A methionine flanked by aromatic and charged side chains marks the site on the target, a serine/threonine protein kinase from Nocardia stercoris, of which this sequence may be one domain. The binder is a nanobody. All structures and changes in binding described here come from computation, not from measurement.

Target sequence: MAAAGPAEASTAWGAASVCGSGYWPLDQHSLGISTVYLAYNGSTDCVVNWLDTAHEGQRTFLGADVETAALRQDDYDFYYHYAGPVRLNAPGQCIYWGGMVGTDANHLSGNWQSGASHCN

Starting nanobody: EVQLVESGGGLVQPGGSLRLSCAASGFTFNVFSMAWFRQAPGKEREGVSGIRLDRGTTYYADSVKGRFTISSDNAKNTVYLQMNSLRPEDTAVYYCARAAKFYLDTLGPEDYDYWGKGTLVTVSS

Backbone model:
């Protein structure tokens, strides 16, 4: 087992499963108490922001987002497990993907959005 | 606890310049959009300029394009409006506002949930 730790692999595939049939993990970014996962099915990008084990089950402000220069999908609310899935079909375009986590919309403990990435 | 405090207003002659500042506190600055609105006596509040803080993308009303410049210093949680070539019709109370949604790119006042108290700009001979 030379791959990254089993917990990372299983949560990344958990996020891909939430995205739907045929999705596989592409990338991820930690926000400290949650991780933003990017999954792809060959045509559509999907983002899920999932709380870590220590915080899962606690009501938390979470956000997931994906956008191109022209289009955006997002999900920001209070959740117990994860925000998303949010999906965008952007063939031939770069995406920006990200998320946020905190106690409410005004008090974030983590936030991040990628630069232009995954430009198919 | 969200606070927006404008400063920099005053009396200026036509053709003159002013720089307004909006100091923000009580929220995670970088994930929001901020805007300047203005209201002249007896008129409706109108959008002047907005900025998406994470990318620095800016928006302007047609009446101020080329004369006004919005900017930010995200390390200081501050938004600026540089107003050049001022005209008497620019006379108004100028308000700083924060968007209700993250990453908003519109100048409709209904999309803004926190407002400063305003700073008066008077352009007069």
């Amino acid at each position: 087992m030379a791959a990254a730790g089993p917990a990372e692999a299983s949560t990344a595939w958990g996020a891909a499963s939430v995205c739907g049939s045929g999705y596989w993990p592409l990338d991820q970014h930690s926000l400290g108490i949650s991780t933003v996962y990017l999954a792809y099915n060959g045509s559509t990008d999907c983002v899920v922001n999932w709380l870590d084990t220590a915080h899962e089950g606690q009501r938390t402000f979470l956000g997931a987002d994906v956008e191109t220069a022209a289009l955006r999908q997002d999900d920001y609310d209070f959740y117990y497990h994860y925000a998303g899935p949010v999906r965008l079909n952007a063939p031939g375009q770069c995406i920006y993907w990200g998320g946020m986590v905190g106690t409410d919309a005004n008090h974030l403990s983590g936030n991040w959005q990628s630069g232009a990435s995954h430009c198919n | 606890e969200v606070q927006l405090v404008e400063s920099g207003g005053g009396l200026v002659q036509p053709g003159g310049s002013l720089r307004l500042s909006c100091a923000a506190s009580g929220f995670t600055f970088n994930v929001f959009s901020m805007a300047w609105f203005r209201q002249a006596p007896g008129k409706e509040r109108e959008g002047v300029s907005g900025i998406r803080l994470d990318r620095g993308t800016t928006y302007y009303a047609d009446s101020v394009k080329g004369r006004f410049t919005i900017s930010s210093d995200n390390a200081k949680n501050t938004v600026y409006l540089q107003m050049n070539s001022l005209r008497p019709e620019d006379t108004a109370v100028y308000y700083c506002a924060r968007a209700a949604k993250f990453y908003l790119d519109t100048l409709g006042p209904e999309d803004y949930d926190y407002w400063g108290k305003g700073t008066l700009v008077t352009v007069s001979s």

Numbering runs sequentially along each chain rather than following an antibody scheme. Initially, binder V31 in CDR1 and F102 and Y103 in CDR3 surround that methionine, target M100. CDR1 also lies along target N106 and L108, while R52 and R55 of CDR2 pair with target E67.

Round 1 introduces F102→Y and Y103→R, and predicted binding improves. Y102 keeps the phenylalanine's packing against target F61, Y76 and M100, reaches L108, and hydrogen-bonds to the A105 backbone. Binder position 103 trades packing on target R72 and M100 for a salt bridge with D65, contact with Q113, and hydrogen bonds to R72 and W112. Binder G26 and T28 also gain hydrogen bonds to target H107 and N106, respectively. Either mutation could be responsible, and both enter the incumbent, the best design so far.

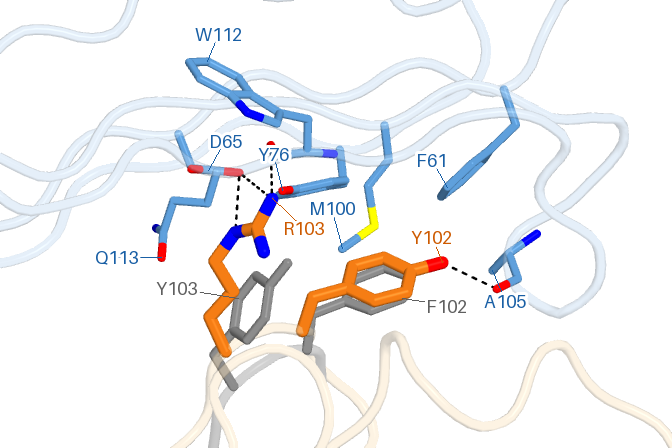
F102→Y and Y103→R with target F61, D65, Y76, M100 and A105; old side chains are gray, new ones orange and target residues blue. Throughout, dashed lines are the polar contacts of just the one model drawn; the text counts only contacts that most of the models share.

In round 2, F27→L with Y102→T gives a large predicted loss. Binder F27 had rested on target N106, and Y102 against F61, Y76 and M100. The variant cannot be placed reliably, but threonine is plausibly too short to cover that hydrophobic patch. Neither mutation is kept.

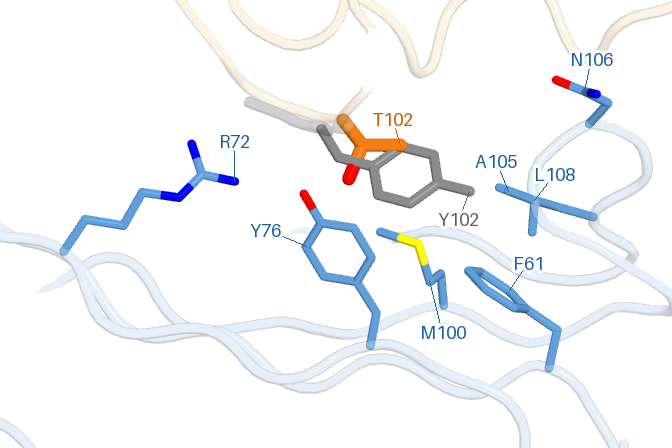
Y102→T beside target F61, Y76, M100 and A105.

Round 3 pairs R55→G with Y114→F and is predicted to bind far more weakly. No dependable model of the complex emerges. Glycine removes the side chain that engaged target E67, Y96 and Q113, whereas binder Y114 only grazed target N106, so the missing arginine is the likelier cause. The incumbent stands.

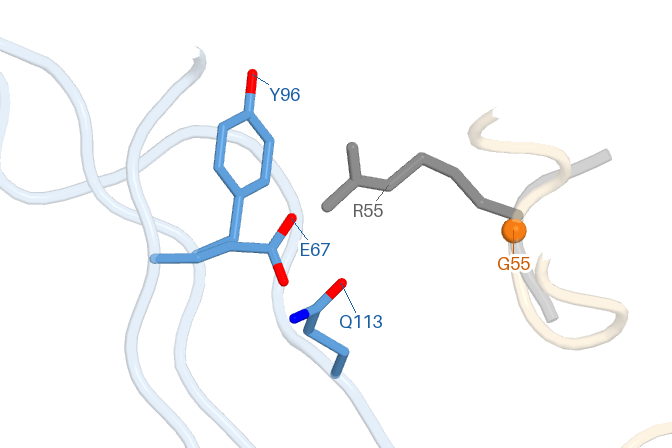
R55→G with target E67, Y96 and Q113.

R103→Y and D105→S, in round 4, outperform the incumbent in silico and are carried forward. The restored tyrosine gives up the salt bridge to target D65 and again lies against R72 and M100. Binder D105 had brushed target R72, while S105 has no stable partner. Elsewhere, binder N30 gains a hydrogen bond to target N111. Aromatic packing may suit position 103 better than a charge pair, although the serine's share is unknown.

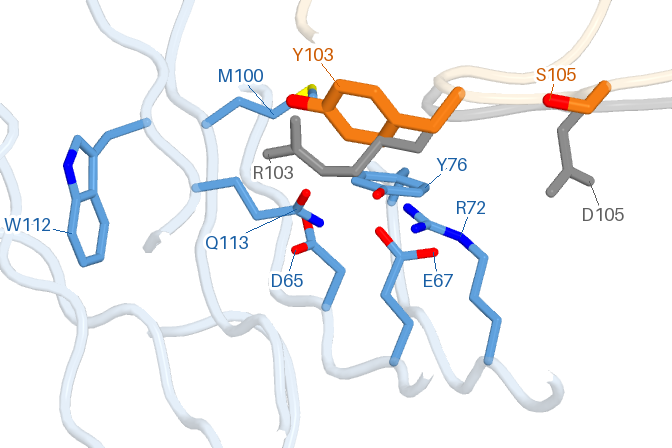
R103→Y and D105→S among target D65, R72, M100 and Q113.

With V31→F and Y102→F in round 5, predicted binding is sharply reduced. F31 retains target L108 and N111 but loses M100, and F102 loses target A105 and its backbone hydrogen bond. The hydrogen bonds from binder G26 and N30 also disappear. Extra bulk at 31 and the missing hydroxyl at 102 may both unsettle CDR1. The pair is discarded.

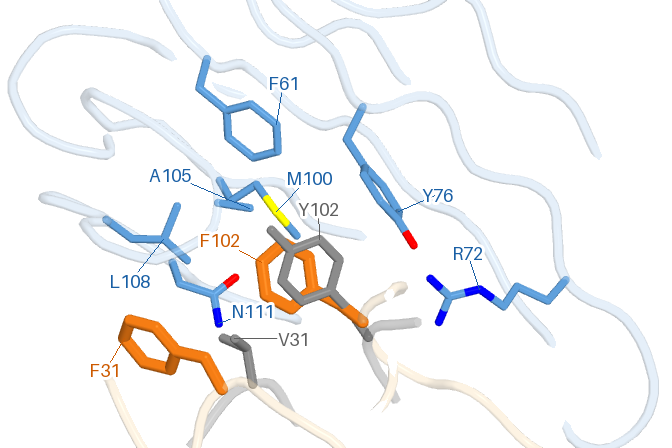
V31→F and Y102→F with target F61, Y76, M100, L108 and N111.

Round 6 tests R55→A and Y114→Q, which underperform heavily in silico and are dropped. Neither new residue holds a contact. Alanine can supply neither the charge for target E67 nor the reach to Y96 and Q113, which probably matters more than the loss of a marginal contact with target N106.

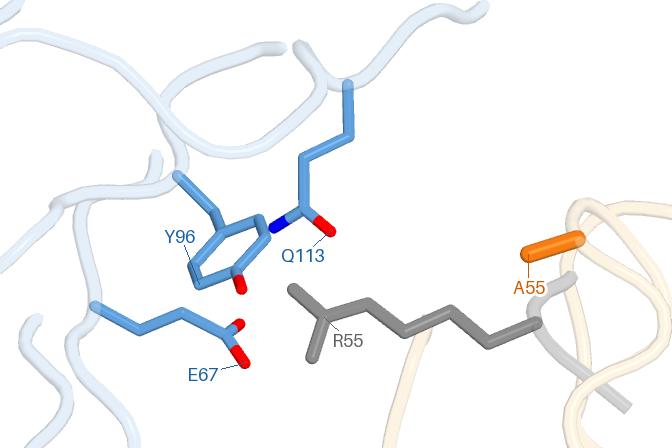
R55→A beside target E67, Y96 and Q113.

Round 7, F32→Y with R52→G, brings a steep predicted loss. Binder R52 had formed a salt bridge with target E67 and a hydrogen bond with Q113, while F32 only skimmed target A105 and N106. The new binding mode is uncertain, but the arginine's bonds may outweigh its closeness to the like-charged target R72. The incumbent is unchanged.

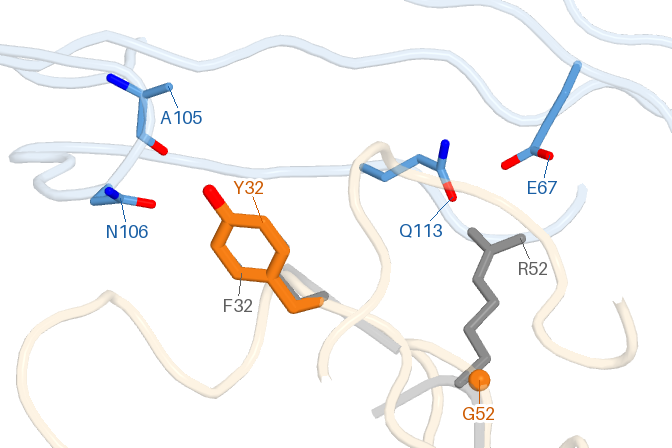
F32→Y and R52→G with target E67, A105, N106 and Q113.

G26→L and V31→Y follow in round 8, and the variant is predicted to bind much more weakly. The backbone of binder G26 had bonded to target H107, and V31 had nestled among target M100, L108 and N111. Crowding by the larger side chains is plausible, though there is no trustworthy structure to confirm it. Both mutations are set aside.

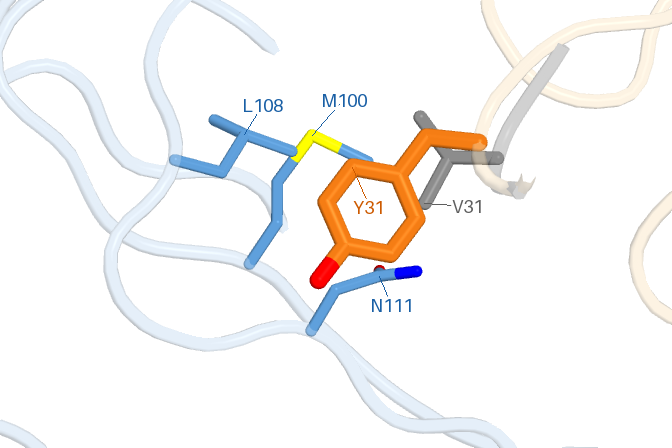
V31→Y among target M100, L108 and N111.

Round 9 combines Y102→R with Y103→F, and predicted binding is reduced. R102 leaves target F61, Y76 and A105 for a salt bridge with D65 and hydrogen bonds to G99, N111 and W112. F103 keeps target R72 but exchanges M100 for the acidic D65, E67 and D74. The nanobody shifts, gaining packing through its V2 and F32 while losing hydrogen bonds from G26 and T28 to target H107 and N106. The new contacts apparently fail to repay the old, and the incumbent stays.

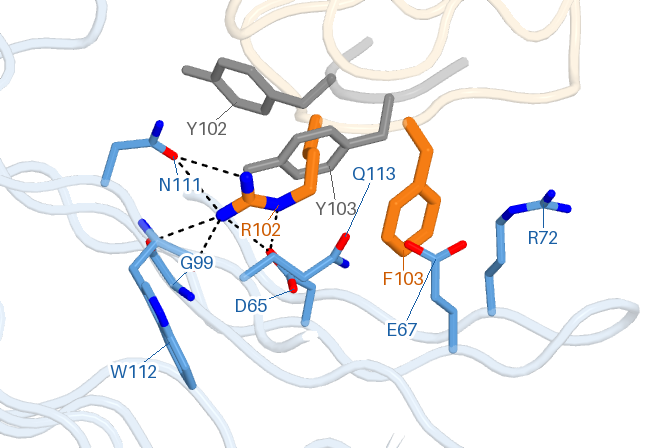
Y102→R and Y103→F with target D65, E67, R72, N111 and W112.

In round 10, G26→V and R55→K greatly weaken predicted binding and are not retained. V26 loses the backbone hydrogen bond to target H107. K55, though still positive, makes no salt bridge with target E67 and scarcely reaches Y96 or Q113. Binder V31 also slips off target M100. Charge alone seems a poor substitute for arginine's broad guanidinium group, although the valine may contribute.

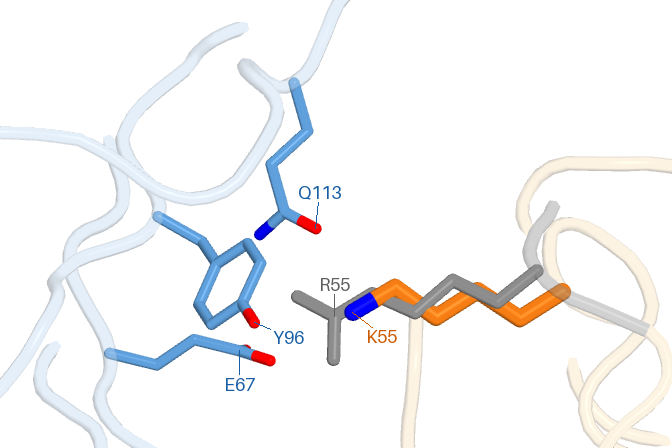
R55→K near target E67, Y96 and Q113.

Y102→T and Y114→L make up round 11, a large predicted loss that leaves the incumbent in place. The variant's contacts cannot be assigned with confidence. Binder Y114 was peripheral, so suspicion again falls on removing the ring that covered target F61, Y76 and M100.

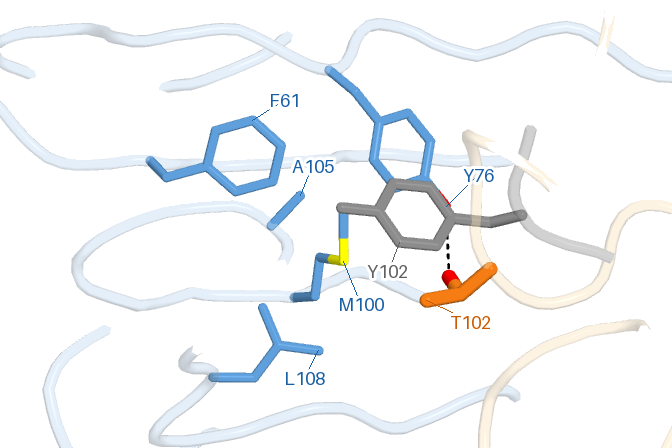
Y102→T with target F61, Y76, M100, A105 and L108.

Round 12 introduces D54→N and A99→G, and this design is predicted to bind more tightly. N54 turns a glancing contact with target Q113 into a hydrogen bond, perhaps because an amide can donate as well as accept. Binder position 99 has no lasting target contact before or after, so contacts cannot explain any effect it has. Both mutations join the incumbent.

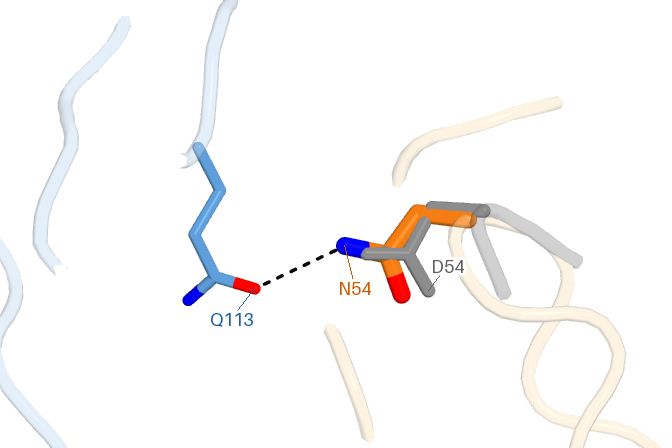
D54→N beside target Q113.

R55→Y with Y102→F, in round 13, underperforms by a wide margin in silico. Y55 keeps target Y96 and Q113 and bonds to the backbone of target S114, but forfeits the E67 salt bridge. F102 preserves the packing without the hydrogen bond to target A105, and binder G26 and T28 each lose a hydrogen bond. Packing alone appears insufficient, and neither mutation is adopted.

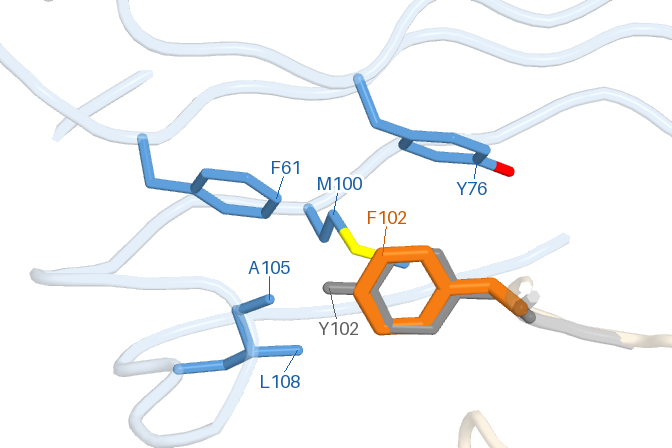
Y102→F among target F61, Y76, M100 and A105.

For round 14, Y103→L and Y112→F, predicted binding falls steeply. Binder Y103 had lain against target R72 and M100, while binder Y112 had no persistent target contact. Leucine lacks a flat face to set against arginine, a possible explanation that the unreliable model cannot test. The incumbent is retained.

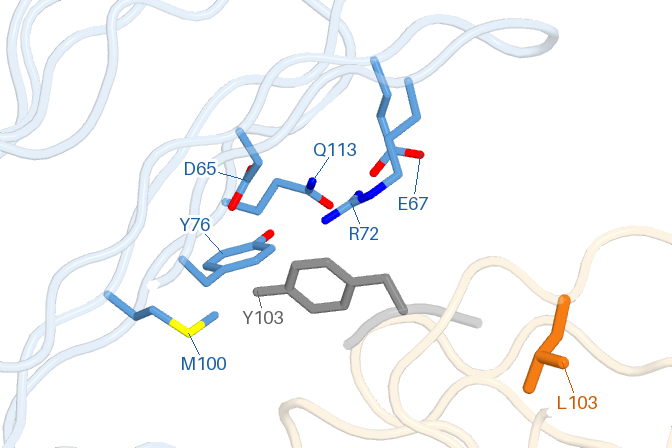
Y103→L with target D65, E67, R72 and M100.

Round 15 tries G26→N and Y102→L, producing a large predicted loss. N26 only brushes target N106 and H107, without the former backbone bond. L102 still meets target Y76 and M100 but not F61 or A105, suggesting that an aliphatic side chain fills only part of the patch. Both are rejected.

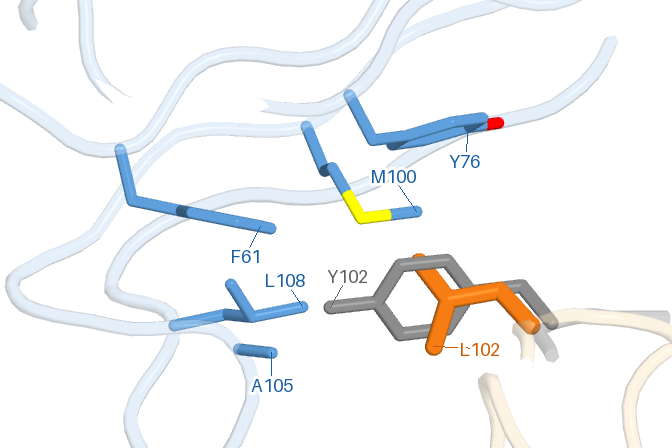
Y102→L beside target F61, Y76, M100 and A105.

In round 16, the Y102→F and Y103→H variant is predicted to bind far more weakly and is not kept. F102 lacks the hydrogen bond to target A105, and the smaller H103 holds target R72 but not M100. Binder G26 loses its bond to target H107, as in every return to F102. The hydroxyl may therefore help seat CDR1, although no round isolates it.

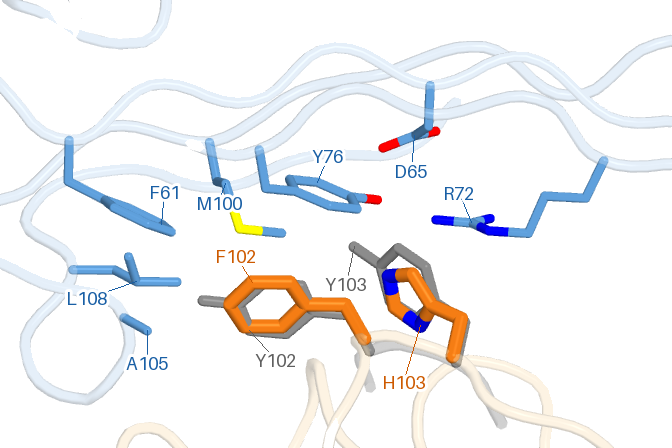
Y102→F and Y103→H with target F61, R72, Y76, M100 and A105.

The best design overall is that of round 12. It carries D54→N, A99→G, F102→Y and D105→S, and is predicted to bind much more tightly than the start, with a confidently modelled interface.

Final nanobody: EVQLVESGGGLVQPGGSLRLSCAASGFTFNVFSMAWFRQAPGKEREGVSGIRLNRGTTYYADSVKGRFTISSDNAKNTVYLQMNSLRPEDTAVYYCARGAKYYLSTLGPEDYDYWGKGTLVTVSS

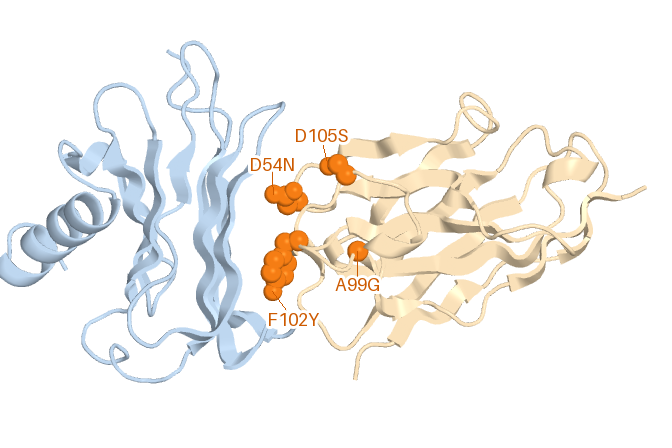
The final complex, with the target pale blue, the binder pale orange and side chains that differ from the start as orange spheres.

Because mutations came in pairs, the preferences at single positions are inferences. The predictions favor a binder that surrounds target M100 with a compact valine at 31 and tyrosines at 102 and 103. The first tyrosine covers target F61 and Y76 and bonds to the A105 backbone, and the second lies against target R72. They also favor arginines at binder 52 and 55 for target E67, an amide at 54 for target Q113, and a CDR1 whose G26, F27 and T28 follow target N106 to L108. They disfavor added bulk at binder 26 or 31, replacing either arginine, removing the ring or hydroxyl at 102, and trading aromatic packing for a salt bridge with target D65.